Antibody substitutions at the surface of Rpo6

The target is Rpo6, a subunit of DNA-directed RNA polymerase from Thermoproteaceae. The site combines its C-terminal helix and tail with a nearby loop and neighbouring helices.

Target sequence: MTTSELIERINKLIDVVDKAINKREFYPPRLTKYETARIIGARALQLAMGAQPLVDIQEVGSVDPVLIAMEELRRGLLDFIIVREMPDGKTMRIRLKELLELERTL

Starting antibody Fv: VH: EVQLVQSGAEVKKPGASVKVSCKASGYTFTSAAIHWVRQAPGQGLEWIGGISPKFGRIIYRRKFQGRVTMTADTSTSTVYMELSSLRSEDTAVYYCARFLNYAFDYWGQGTLVTVSS VL: DVQVTQSPSSLSASVGDRVTITCRSSQSLLNNPWIIVLSWYLHKPGKAPQLLIYEGSTRASGVPDRFSGSGSGTDFTLTISSLQPEDFATYYCMQDVTRQKTFGQGTKVEIK

All structures and changes in binding here are computed, not measured. Residues are numbered sequentially along each chain.

Heavy-chain L100, in CDR-H3, only grazes target R104 and T105. Does L100I undermine what the starting design does well? No, it is predicted to keep pace. Isoleucine remains just as peripheral, and the substitution is not kept.

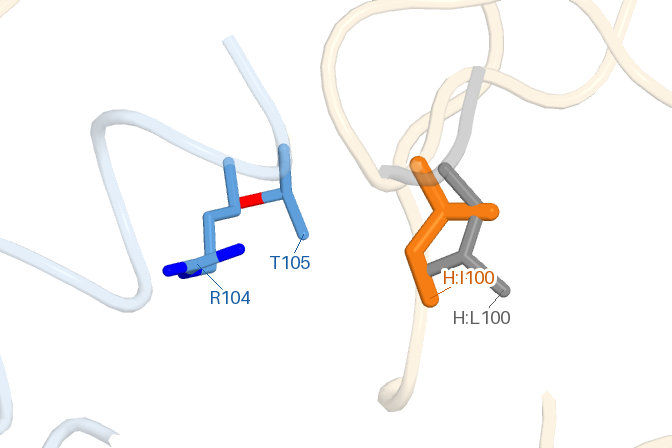
Heavy-chain L100I beside target R104 and T105, with the old side chain gray, the new one orange and target residues blue. Dashes in these pictures mark polar contacts in a single prediction; the text counts only contacts that most of the models share.

Heavy-chain R57, in CDR-H2, rests against target L102. Would R57A be an upgrade? No, the prediction is more of a wash. Alanine hardly reaches target L102 and L106, suggesting that the long arginine contributes little.

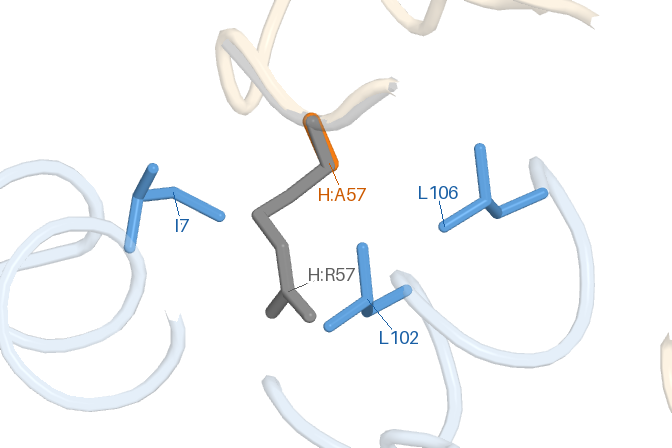
Heavy-chain R57A near target L102 and L106, with the old binder overlaid on the new pose.

Will the antibody bind worse if that arginine beside target L102 instead undergoes heavy-chain R57L? No, it is expected to bind about equally. Leucine meets target N11, L102 and L106 without evident benefit, so the starting design stays.

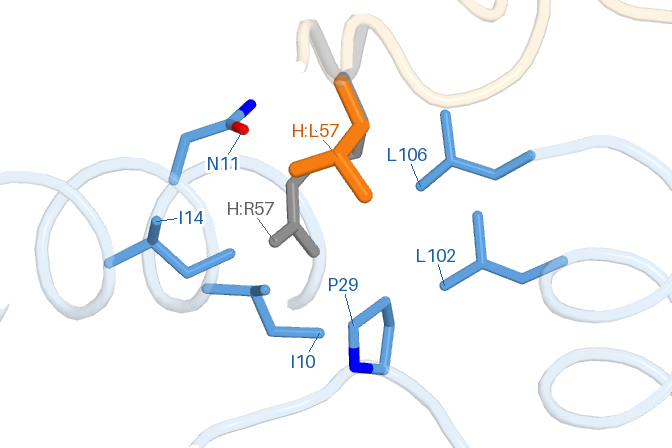
Heavy-chain R57L near target N11, L102 and L106, with the old binder overlaid on the new pose.

Heavy-chain S31 skims target T105, and light-chain D96 skims target R30 and L106. What is the effect of heavy-chain S31D/light-chain D96E? It is neutral: predicted binding is essentially unaltered. The glutamate forms a salt bridge with target R30, while the aspartate approaches the like-charged target E101. The two effects may cancel.

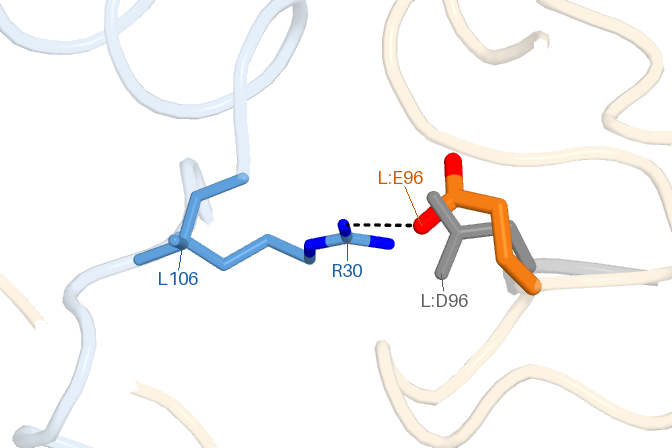
Light-chain D96E beside target R30 and L106.

Heavy-chain S52, in CDR-H2, lies just within reach of target T105 and L106. Does S52D make binding tighter, looser or the same? Looser, by prediction. No reliable pose emerges, so contacts cannot explain the loss, though confining a charge here could be costly.

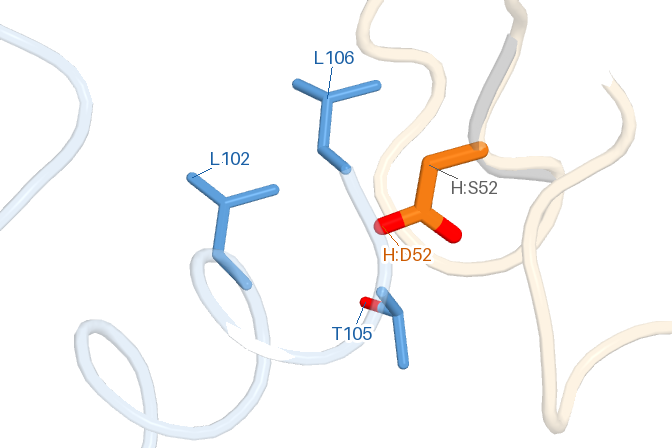
Heavy-chain S52D overlaid on the earlier design's pose, near target L102, T105 and L106.

Heavy-chain F55 lies against target E101 and L102, while heavy-chain Y102 contacts target R104 and hydrogen-bonds to target E103. Does the antibody bind better with F55Y/Y102Q? No, it is predicted to bind worse. The pose is too uncertain to interpret, although losing the aromatic ring in CDR-H3 is a plausible cause.

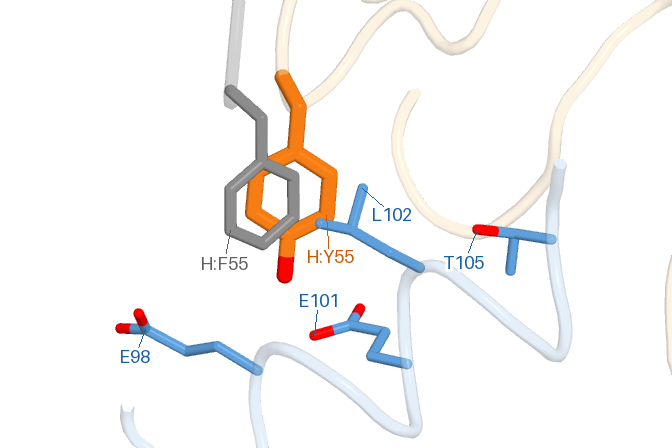
Heavy-chain F55Y near target E98, E101 and L102.

Heavy-chain A33, in CDR-H1, brushes target T105. Does A33G undermine the starting design? No, it builds on it, improving predicted binding. Glycine itself makes little contact, but heavy-chain H35 now meets target L106, and heavy-chain S52 hydrogen-bonds to target T105. Removing a methyl group probably lets the tail settle closer. This becomes the best design so far.

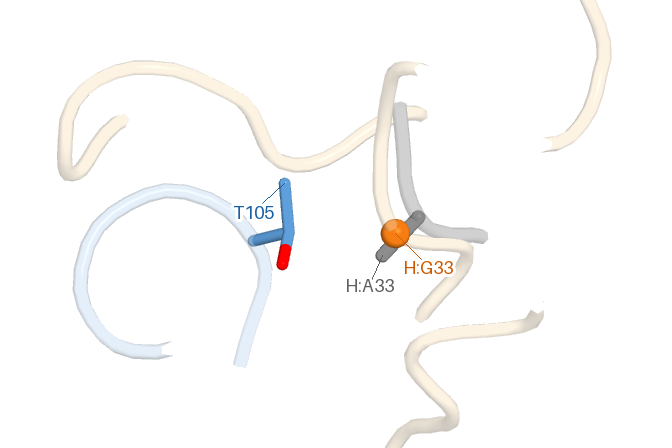
Heavy-chain A33G beside target T105.

Heavy-chain S52 now has that hydrogen bond and sits against target T105 and L106. Would S52D be an upgrade in this setting? No, it is a predicted downgrade. Aspartate keeps those contacts and adds target L102, but heavy-chain Y102 loses its hydrogen bond to target E103. The cost of placing a carboxylate between leucines would fit both results for this substitution.

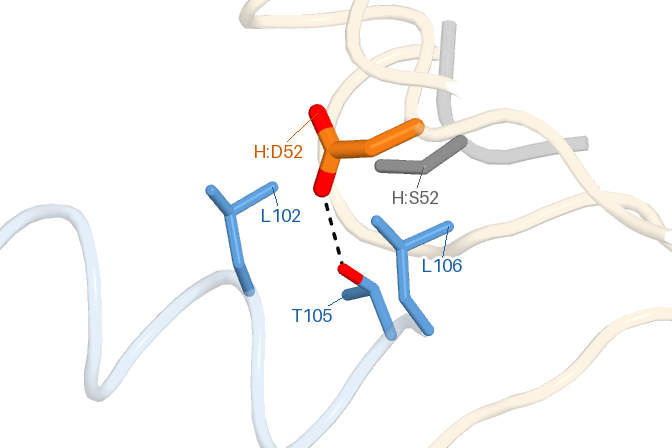
Heavy-chain S52D among target L102, T105 and L106.

Light-chain W34, in CDR-L1, leans on target T36, I40 and M70. Is the W34G variant going to bind worse? No, it is predicted to bind far better. Glycine merely grazes target R74, but heavy-chain G33 gains a backbone hydrogen bond with target T105, heavy-chain N101 gains a hydrogen bond to target R104, and light-chain N32 regains target T36. The bulky ring may have kept the antibody from seating well, or glycine may let the loop bend more favourably. W34G joins heavy-chain A33G in the best design so far.

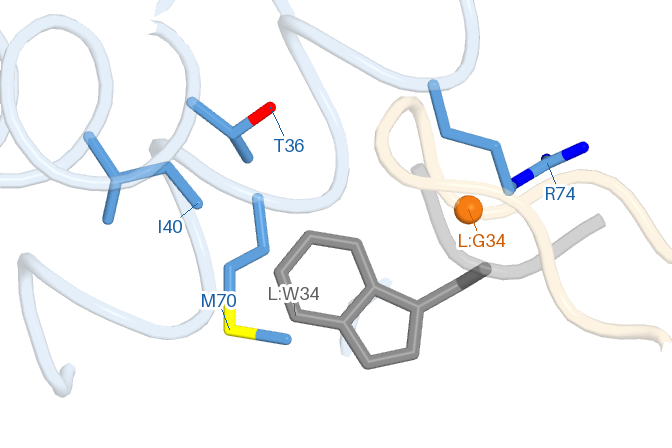
Light-chain W34G with target T36, I40, M70 and R74.

Heavy-chain L100 still only skirts target R104 and T105. How does L100E affect binding? The computed effect is neutral. Glutamate forms no salt bridge with target R104 and, like isoleucine earlier, seems too peripheral to matter. Leucine stays.

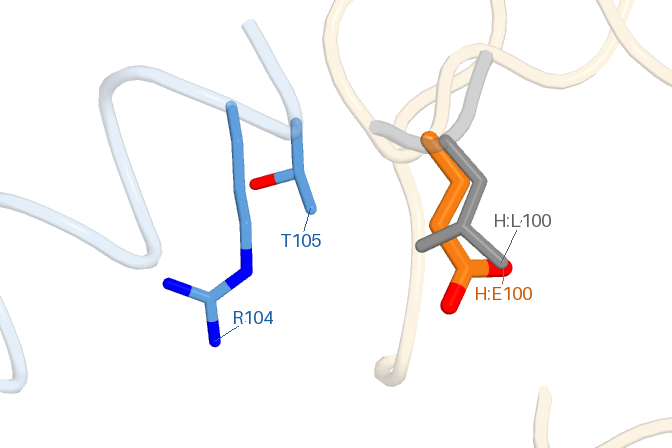
Heavy-chain L100E near target R104 and T105.

Light-chain N32 hydrogen-bonds to the backbone of target L31 and touches target T32, K33 and T36. Is binding tighter, looser or the same with N32T? It is modelled as looser. Threonine retains only target T36, and several contacts elsewhere disappear. Its shorter, branched side chain probably cannot reach the backbone as the amide does, so asparagine stays.

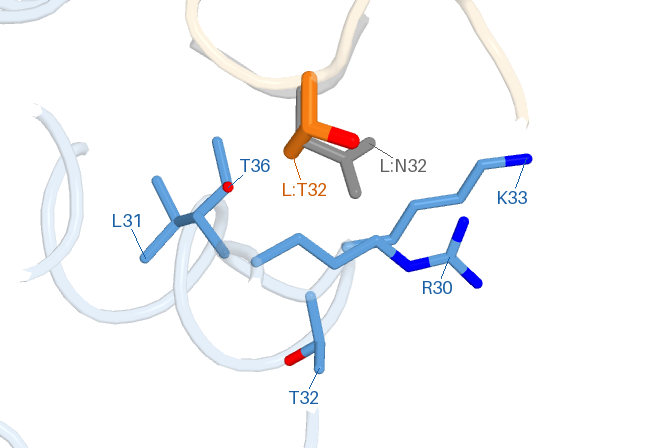
Light-chain N32T beside target L31, T32, K33 and T36.

Heavy-chain R57 now contacts target Y27, L102 and L106. Light-chain R99, in CDR-L3, lies against target R30 and E103 and hydrogen-bonds to the target backbone at P29, E103 and L106. Does heavy-chain R57N/light-chain R99T bind better? Yes, predicted binding improves, and both substitutions are carried forward. Asparagine keeps the two leucines, and threonine keeps target R30. Light-chain D96 gains a salt bridge with target R30, while heavy-chain H35 hydrogen-bonds to the backbone of target T105. Removing positive charge near target R30 may help, but neither substitution is tested alone.

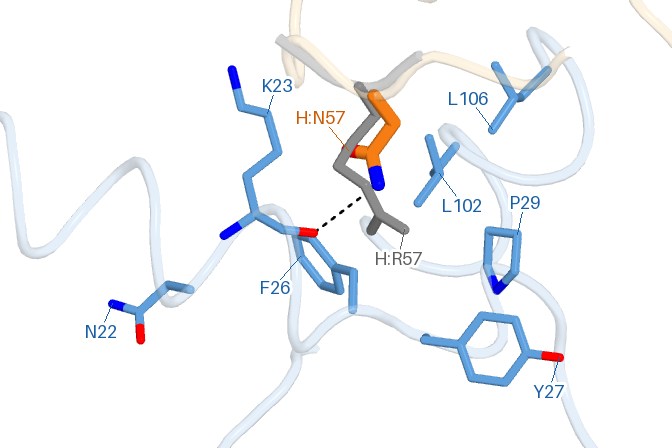
Heavy-chain R57N near target Y27, L102 and L106.

Heavy-chain F55 covers target E98, E101 and L102. Does F55Y alone undermine the best design so far? No, it keeps pace in the prediction and is not adopted. Tyrosine reaches target F26 and hydrogen-bonds to target E101, while heavy-chain S52 loses packing on the tail. This tolerance points toward heavy-chain Y102Q as the earlier pair's liability, though the background differs.

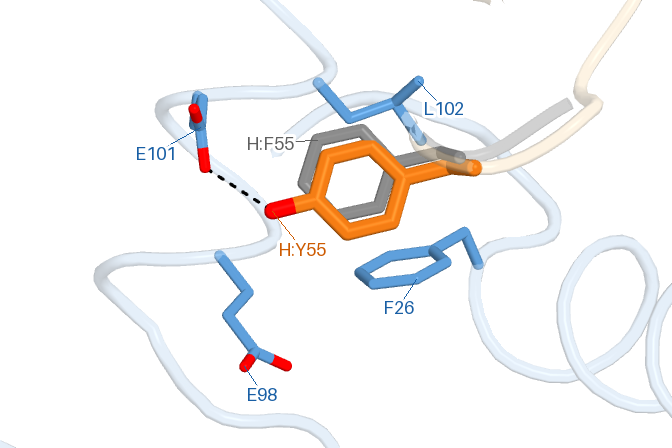
Heavy-chain F55Y with target F26, E98, E101 and L102.

Heavy-chain G56 and light-chain V97 make glancing contact with target K23 and R30, respectively. Would heavy-chain G56D/light-chain V97Q be an upgrade? No, predicted binding hardly moves. Aspartate only brushes target N22 and glutamine target R30, so both appear to remain at the rim. Neither is kept.

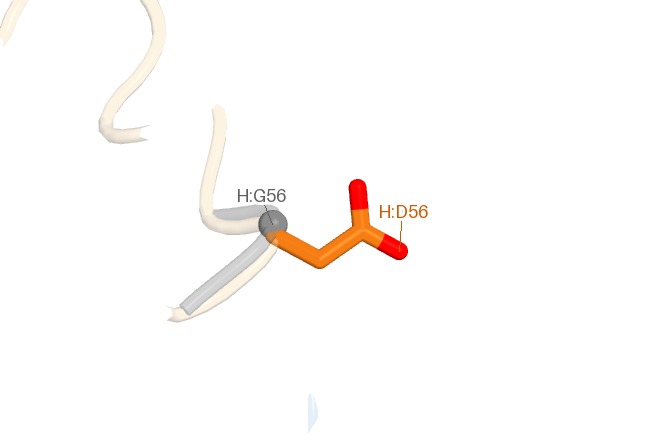
Heavy-chain G56D, with the old binder overlaid on the new pose and no target residue close enough to draw.

Heavy-chain H35 hydrogen-bonds to the backbone of target T105 and presses against target L106. What does H35F do to binding? The expected effect is neutral. Phenylalanine keeps the leucine contact but loses the hydrogen bond, and new backbone bonds to target R104 and T105 elsewhere may compensate. Histidine stays.

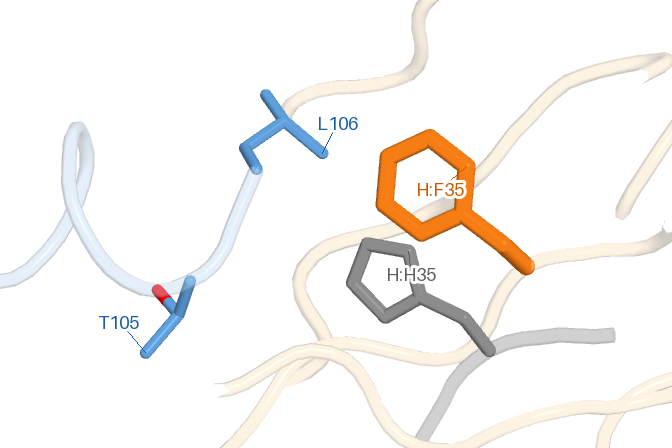
Heavy-chain H35F beside target T105 and L106.

Heavy-chain G50, in CDR-H2, scarcely reaches target L106. Does G50S give tighter, looser or the same binding? About the same, as computed. Serine meets that leucine, but heavy-chain S52 loses its hold on target T105 and L106, apparently an even trade. Glycine stays.

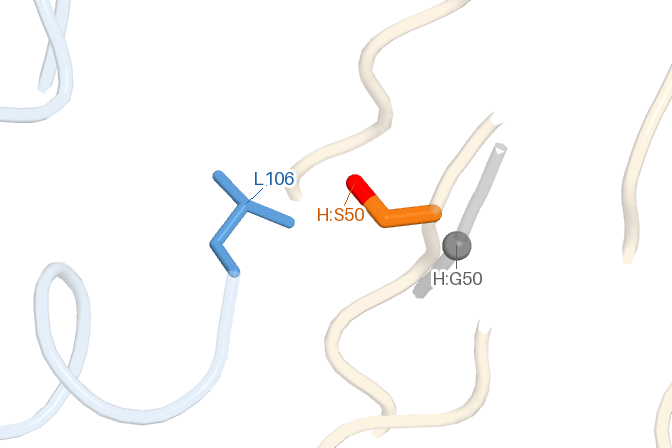
Heavy-chain G50S beside target L106.

The best design overall carries heavy-chain A33G/R57N and light-chain W34G/R99T. It is predicted to bind far better than the start, with a confidently modelled interface.

Final sequence: VH: EVQLVQSGAEVKKPGASVKVSCKASGYTFTSAGIHWVRQAPGQGLEWIGGISPKFGNIIYRRKFQGRVTMTADTSTSTVYMELSSLRSEDTAVYYCARFLNYAFDYWGQGTLVTVSS VL: DVQVTQSPSSLSASVGDRVTITCRSSQSLLNNPGIIVLSWYLHKPGKAPQLLIYEGSTRASGVPDRFSGSGSGTDFTLTISSLQPEDFATYYCMQDVTTQKTFGQGTKVEIK

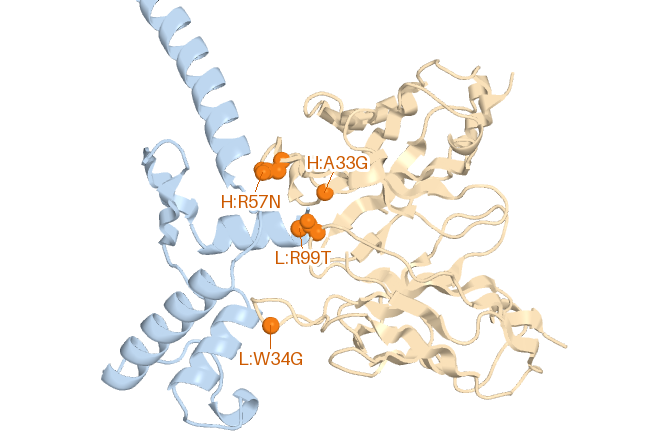
The final complex, with the target pale blue, the binder pale orange and side chains that differ from the start as orange spheres.

The predictions favour a close fit around the target's C-terminal end. Heavy-chain H35, S52, N57, I59 and F99 surround target L106, with a small, uncharged hydrogen-bonding side chain preferred at heavy-chain 52 and glycine at heavy-chain 33. Aromatic heavy-chain F55 and Y102 lie along the helix, and heavy-chain N101 pairs with the backbone of target R104. Salt bridges join heavy-chain K54 to target E101, light-chain E55 to target R104, and light-chain D96 to target R30.

They also favour asparagine at light-chain 32, glycine at light-chain 34, and smaller neutral residues at heavy-chain 57 and light-chain 99 taken together. They argue against aspartate at heavy-chain 52, threonine at light-chain 32, tryptophan at light-chain 34 and, less certainly, losing the ring at heavy-chain 102. Adding charge at the rim brings no predicted gain.